# Reshaping a nanobody against ribonuclease VapC

Our target was ribonuclease VapC from Actinomycetes.

Target sequence: MIALDASVLIAVLRSADPHHDAALGVFERDDEFVAHTLTLAEVLTGAVRTGQDQELVDLFTRLGIQELGRLENEALRLARLRAETPLKLPDCCVLLAAESQLAALATFDARLAATAAGRGVSVIGG

Starting nanobody, numbered sequentially along the chain: QVQLQESGGGLVQAGGSLRLSCAASGSIKSIAFLGWYRQAPGKQREFVAISASKLTIPAGSVKGRFTISRDNAKNTVYLQMNSLEPEDTAVYYCNVIDKFDAYWGQGTQVTVSA

Structure prediction before any mutation:
Amino acid sequence: MIALDASVLIAVLRSADPHHDAALGVFERDDEFVAHTLTLAEVLTGAVRTGQDQELVDLFTRLGIQELGRLENEALRLARLRAETPLKLPDCCVLLAAESQLAALATFDARLAATAAGRGVSVIGG
Amino acid sequence: QVQLQESGGGLVQAGGSLRLSCAASGSIKSIAFLGWYRQAPGKQREFVAISASKLTIPAGSVKGRFTISRDNAKNTVYLQMNSLEPEDTAVYYCNVIDKFDAYWGQGTQVTVSA
């Protein structure tokens, strides 16, 4: 199972992104993919503005991306990550998704990658 | 804006083959995702296959029978359909997705007779 950061989702959508081929490589893995609700909302905002949100939701479904449902005590768990790490809340959501699901974490963000690795999470991309 | 034009639809007997083409008005090399969908009368639009530069994902119902491919030099996406069945009868649409933009073709009719 692989928890996805917004940087991976953005890169896979943009053929001109310098990480586009690496992002495609994440999805070539025969694995399951999850993303936190806030991570998906962050990425889908652009599609809502252009009226293409249903198309991107369908694409994410075909890529095998599942939205991570509400976790028990999620607010407190996010607050602990925010207090104990240098990460801002959006990245804490990605790290929580990875830790709660015992998943690897895919990201192109160096700070998120280093923080996740320091906590024993396997990192892809970073 | 990318304009898409499907062709290659028609009438074919069950067990037969057909190749659909989707010509794009711009370079498909610079497009992240290209796909095929279909819609039978009275049904919702159904996913058939998607392609990126090194990734292809067929729908389970067509896996092993349909193959999506690209020709970047011709700016064309193909859907090779083999072992056709009457339930494959539908209007077939191509689409493209890049960034937050999605575009659809007008569709081509495929009719599979028993």

All structures and binding effects here were predicted by computation, not measured at the bench.

## 1. Phe33Asn and Asp101Ser

We began with Phe33Asn and Asp101Ser in the nanobody, and the result was a large predicted loss. Phe33, in the CDR1 loop, had rested against the target's Val12, Leu59 and Leu63, while Asp101 in CDR3 only grazed target Gln52. The variant could not be placed reliably, but a small polar amide seemed a poor match for that hydrophobic patch.

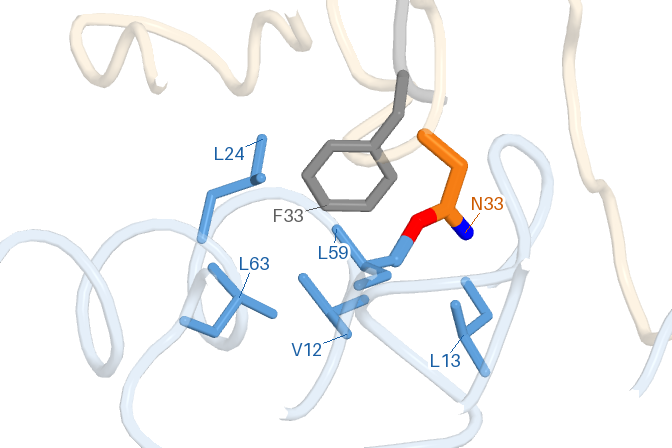
Phe33Asn, with the old side chain gray, the new one orange, and target residues including Val12, Leu59 and Leu63 blue. Only one of the repeated predictions is pictured each time, with dashes for its possible hydrogen bonds; a bond that most other predictions lack is treated as absent in the text.

## 2. Phe33Tyr, Ile50Val and Lys54Arg

Phe33Tyr, Ile50Val and Lys54Arg were predicted to weaken binding greatly, so the start remained the running best. In CDR2, Ile50 had made little contact, whereas Lys54 had hydrogen-bonded to the backbone of target Asp21. No dependable complex emerged; perhaps tyrosine's hydroxyl fitted badly among the target's leucines.

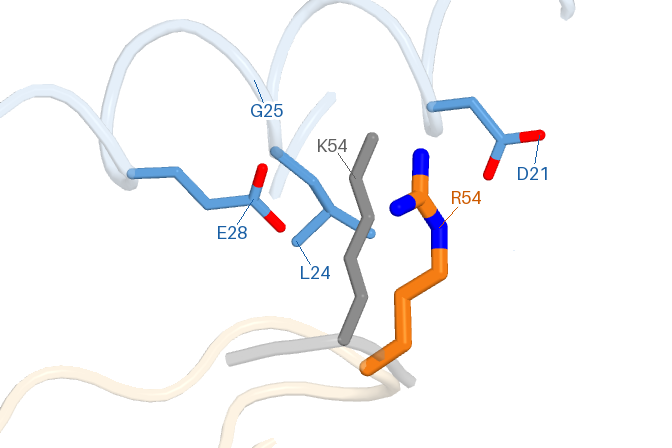
Lys54Arg beside target Asp21, Leu24 and Glu28.

## 3. Ile31Asn, Ser53Gly and Asp101Asn

Next came Ile31Asn, Ser53Gly and Asp101Asn, a predicted gain. Ile31 had merely brushed target Ser15, but Asn31 lay against target His20, bonded to it through its own backbone, and hydrogen-bonded to target Asp21. Gly53 and Asn101 stayed peripheral.

Elsewhere, Leu55 reached target Phe27 and Phe100 reached target Leu13, while Ser30, Ala32 and Lys54 gave up contacts. A polar amide facing polar partners was a plausible explanation, though no change was tested alone. All three were carried forward as the running best.

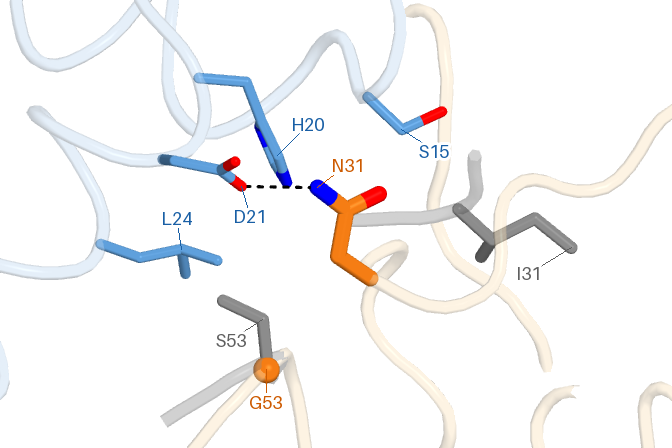
Ile31Asn and Ser53Gly near target His20, Asp21 and Leu24, with the old binder laid onto the new pose.

## 4. Asn31Arg, Ala32Val and Phe33Leu

A large predicted loss followed from Asn31Arg, Ala32Val and Phe33Leu. Arg31 formed a salt bridge with target Asp21, and Val32 stayed marginal. Leu33, however, held only target Leu59, where phenylalanine had also reached Val12, Leu24 and Leu63. The charge pair apparently could not make up for that lost coverage.

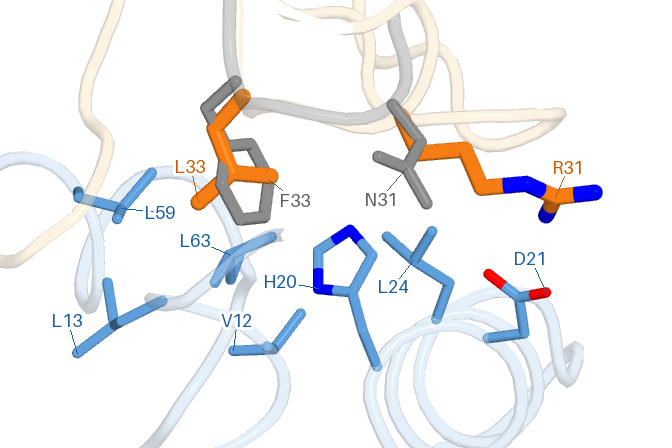
Asn31Arg and Phe33Leu among target Val12, His20, Asp21 and Leu59.

## 5. Lys29Asn, Phe33Pro and Ala52Thr

Together, Lys29Asn, Phe33Pro and Ala52Thr were predicted to diminish binding sharply. Lys29 had leaned on target Ser15 and Ala16, and Ala52 on target Leu24. The new contacts were uncertain, but proline removed the aromatic ring and may also have strained CDR1.

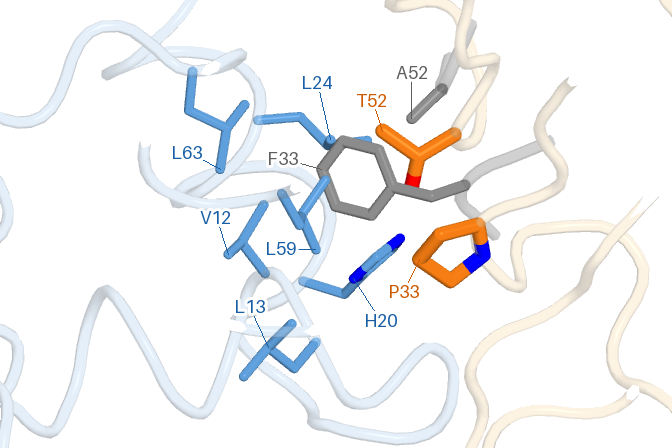
Phe33Pro and Ala52Thr with target Val12, Leu24 and Leu59.

## 6. Asn31Tyr, Ala32Ile and Phe33Tyr

Three adjacent changes, Asn31Tyr, Ala32Ile and Phe33Tyr, produced a large predicted loss. The nanobody shifted, with Ile32 taking over target Val12, Leu24 and Leu63 and leaving Tyr33 on target Leu59. Position 31 lost its hydrogen bonds, and framework Tyr37 let go of target Asp58. Covering the patch from another position did not appear to be enough.

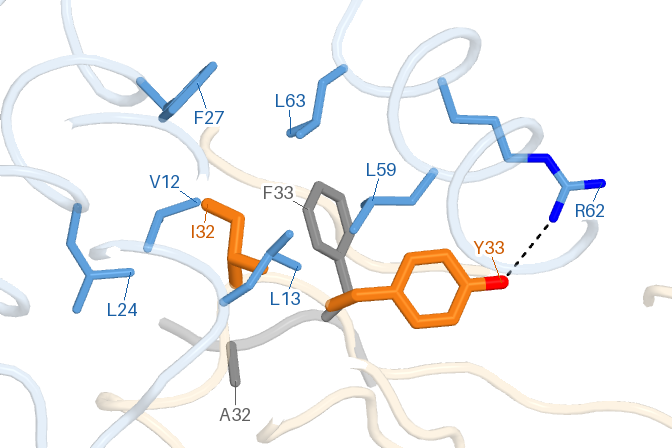
Ala32Ile and Phe33Tyr near target Leu24, Phe27 and Leu59, with the old binder laid onto the new pose.

## 7. Lys29Ser and Phe33Val

With Lys29Ser and Phe33Val, binding was predicted to weaken markedly, and no reliable placement was found. Valine is hydrophobic, but it was probably too short to span target Val12, Leu24, Leu59 and Leu63. Shortening Lys29 may also have cost its contact with the target loop.

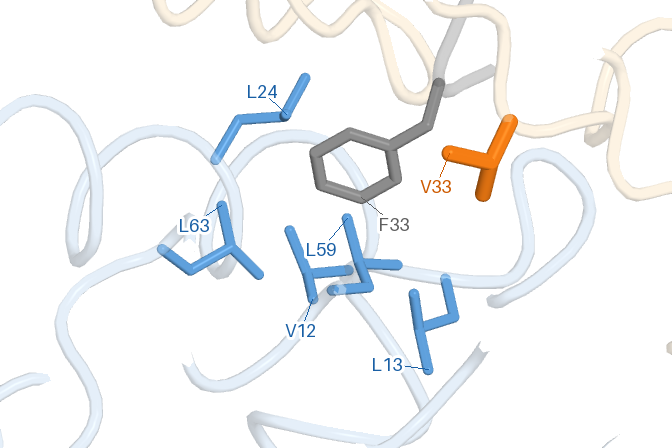
Phe33Val facing target Val12, Leu24, Leu59 and Leu63.

## 8. Asn31Ser, Gly53Lys and Phe100His

The variant carrying Asn31Ser, Gly53Lys and Phe100His showed a large predicted loss. Phe100 in CDR3 had nestled among target Ile10, Leu13, Arg14 and Leu56. A smaller, more polar ring might have suited that hollow poorly, and serine might have fallen short of target Asp21, but the model was too uncertain to tell.

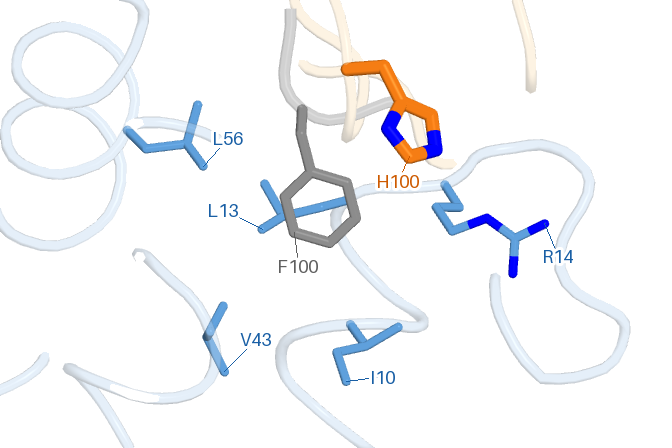
Phe100His near target Ile10, Leu13 and Leu56, with the variant laid onto the earlier pose.

## 9. Phe33Tyr and Leu55Met

Pairing Phe33Tyr with Leu55Met was predicted to diminish binding greatly. Leu55 had lain against target Phe27 and Glu28; the new arrangement was unresolved. Tyrosine at 33 had now fared badly with different companions, suggesting that the hydrophobic patch had no good place for its hydroxyl.

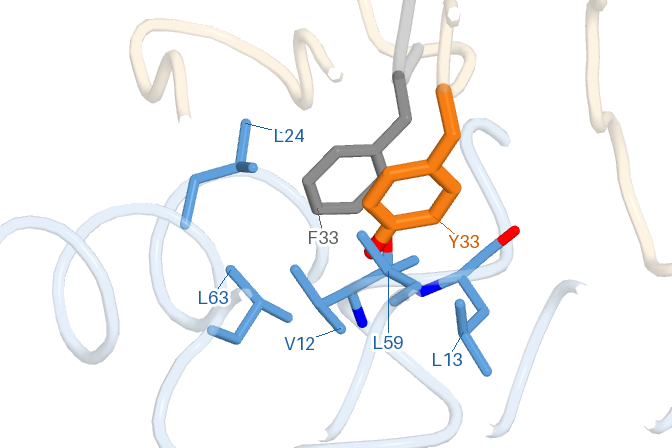
Phe33Tyr beside target Val12, Leu24, Leu59 and Leu63.

## 10. Ile97Lys and Ala102Thr

In CDR3, Ile97Lys and Ala102Thr brought a large predicted loss. Ile97 had touched target Leu59, while Ala102 had sat against target Glu55, its backbone bonded to target Gln52. Without a trustworthy complex, we could only suspect a buried charge at 97 or crowding at 102.

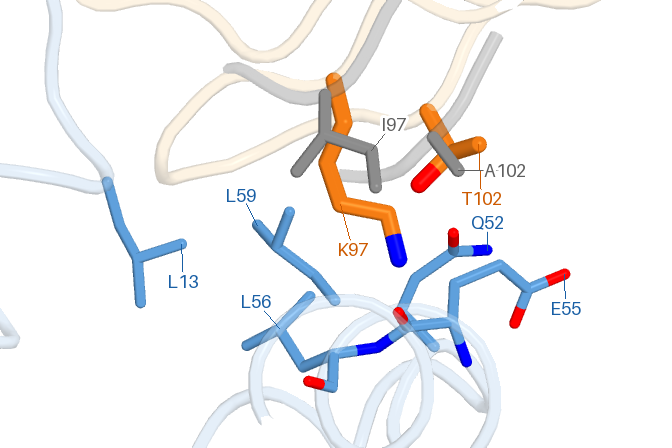
Ile97Lys and Ala102Thr near target Gln52, Glu55 and Leu59, with the variant laid onto the earlier pose.

## 11. Ile57His and Phe100Ser

Ile57His and Phe100Ser were predicted to weaken binding substantially. His57 only skimmed target Leu63, which isoleucine had pressed against. Ser100 met target Ala47 but abandoned the hollow that phenylalanine had filled. Both changes removed hydrophobic contact, so either could have contributed.

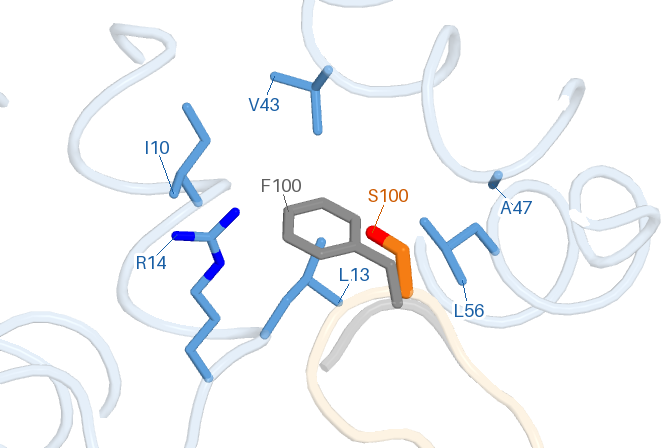
Phe100Ser with target Ile10, Leu13, Ala47 and Leu56.

## 12. Ala32Gly, Gly53Ser and Asp98Glu

For Ala32Gly, Gly53Ser and Asp98Glu, the outcome was a large predicted loss. Glu98 kept aspartate's hydrogen bonds to target Ser15, and positions 32 and 53 remained marginal. Ala52 slipped off target Leu24 and Phe100 off target Arg14, but the contacts did not readily explain so large an effect.

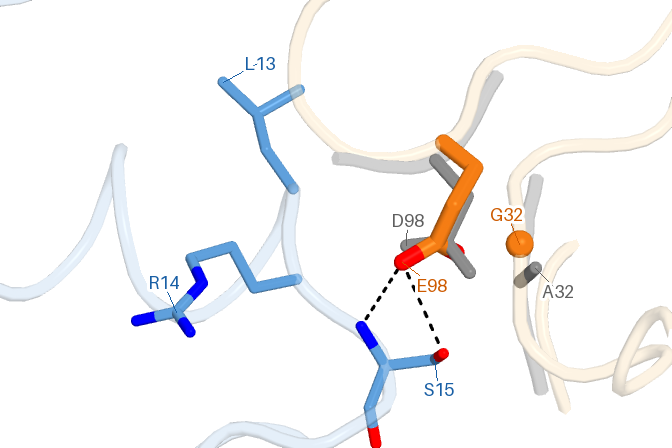
Asp98Glu and Ala32Gly near target Leu13, Arg14 and Ser15.

## 13. Phe33Trp and Ile97Leu

Phe33Trp with Ile97Leu gave a predicted loss, though a milder one than the earlier variants at 33. Trp33 retained target Leu24, Leu59 and Leu63, and traded packing against target Val12 for a hydrogen bond to its backbone. Leu97 still met target Leu59. A large aromatic ring seemed to preserve much of phenylalanine's role.

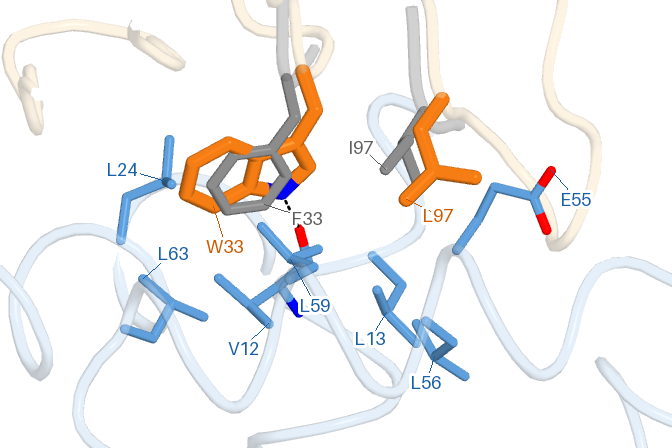
Phe33Trp and Ile97Leu among target Val12, Leu24, Leu59 and Leu63.

## 14. Ile97Met, Asp98Phe and Ala102Tyr

Introducing Ile97Met, Asp98Phe and Ala102Tyr was predicted to diminish binding severely, and the nanobody's position became uncertain. Phenylalanine's side chain could not reproduce Asp98's hydrogen bonding to target Ser15, and tyrosine may have crowded target Gln52 and Glu55, where alanine had fitted.

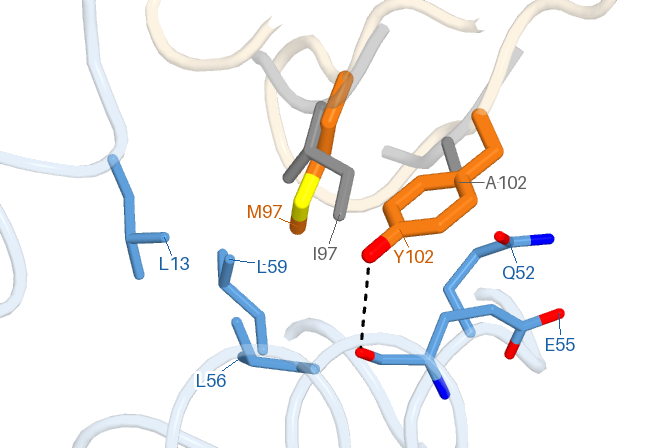
Ile97Met and Ala102Tyr beside target Gln52, Glu55 and Leu59.

## 15. Asn31Val, Phe33Gly and Gly53Leu

Asn31Val, Phe33Gly and Gly53Leu led to a large predicted loss, with no credible bound structure. The changes removed both the amide facing target Asp21 and the ring covering the hydrophobic patch. Extra bulk at 53, near target Leu24, was apparently no substitute.

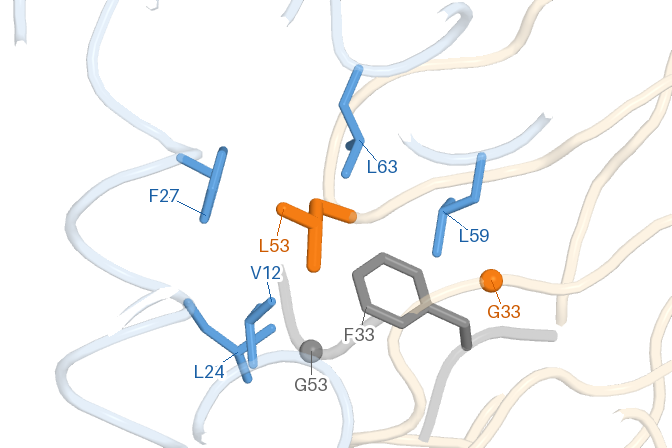
Phe33Gly and Gly53Leu with target Val12, Leu24, Phe27 and Leu63.

## 16. Leu55Arg and Phe100Leu

The combination of Leu55Arg and Phe100Leu was predicted to weaken binding. Arg55 bonded to the backbone of target Phe27 instead of packing against that residue. Leu100 kept target Leu13 and Leu56 and added Gly46, but lost Ile10 and Arg14, while the nanobody's Asn31 parted from target His20. Leucine seemed only a partial replacement for the ring.

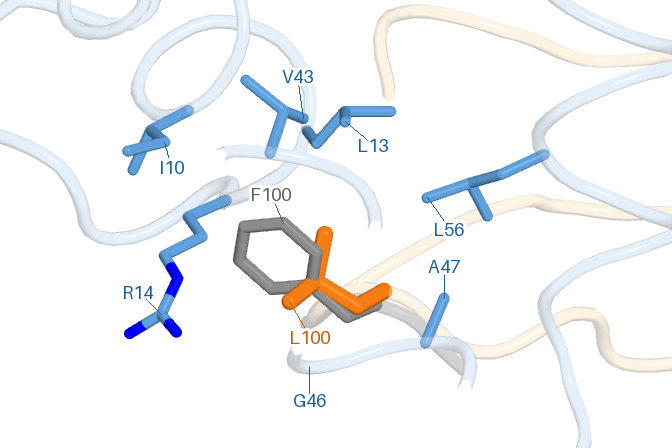
Phe100Leu among target Ile10, Leu13, Gly46 and Leu56.

## 17. Asn31Ile, Ala32Asp and Ile50Phe

With Asn31Ile, Ala32Asp and Ile50Phe, we saw a large predicted loss and no dependable placement. Isoleucine's side chain could not hydrogen-bond to target Asp21, which Asp32 might also have repelled. Phe50 added bulk where isoleucine had just reached target Leu59 and Arg62.

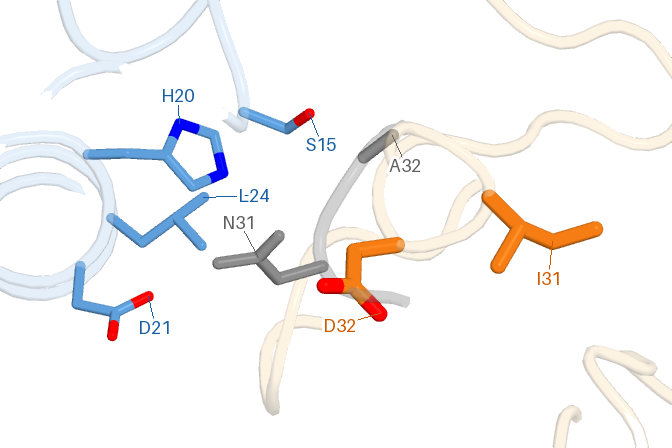
Asn31Ile and Ala32Asp near target Ser15, His20 and Asp21, with the variant laid onto the earlier pose.

## 18. Ile97Val and Asn101Arg

Ile97Val and Asn101Arg were predicted to strengthen binding, and both entered the running best. Val97 kept the contact with target Leu59, while Arg101 lay against target Gln52, which asparagine had only brushed. Arginine's longer reach may have helped, although the two changes were never separated.

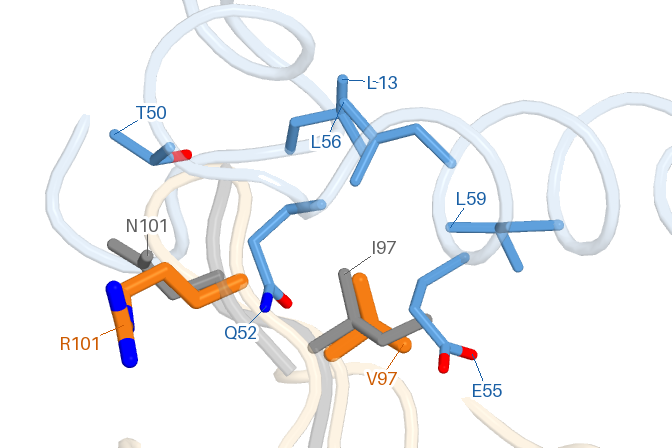
Ile97Val and Asn101Arg beside target Thr50, Gln52, Glu55 and Leu59.

## The overall best and what the predictions favored

The overall best carried Ile31Asn, Ser53Gly, Ile97Val and Asp101Arg, a large predicted gain over the start.

Final sequence: QVQLQESGGGLVQAGGSLRLSCAASGSIKSNAFLGWYRQAPGKQREFVAISAGKLTIPAGSVKGRFTISRDNAKNTVYLQMNSLEPEDTAVYYCNVVDKFRAYWGQGTQVTVSA

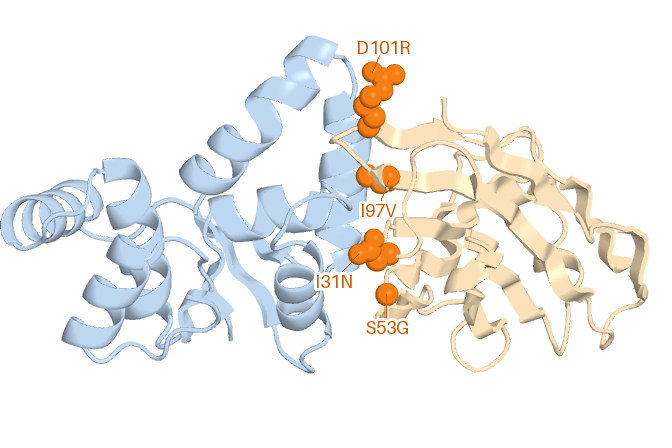
The final complex, with the target pale blue, the binder pale orange, and side chains that differ from the start as orange spheres.

So what did this target want? Changes always came in groups, so the lessons were inferences. The predictions favored phenylalanine at nanobody position 33, across target Val12, Leu24, Leu59 and Leu63, and at 100, among target Ile10, Leu13, Arg14 and Leu56. Aliphatic side chains at 55, 57 and 97 extended that hydrophobic surface, and framework Tyr37, Phe47 and Trp104 met target Asp58, Arg62 and Glu55, respectively.

Around this core, the favored design offered Asn31 to target His20 and Asp21, Asp98 to target Ser15, and a long Arg101 to target Gln52, while keeping positions 32, 52, 53 and 102 small. The predictions disfavored variants that shrank either phenylalanine or made it more polar, placed a charge at 97, enlarged 102, or stripped the hydrogen-bonding groups from 31 and 98.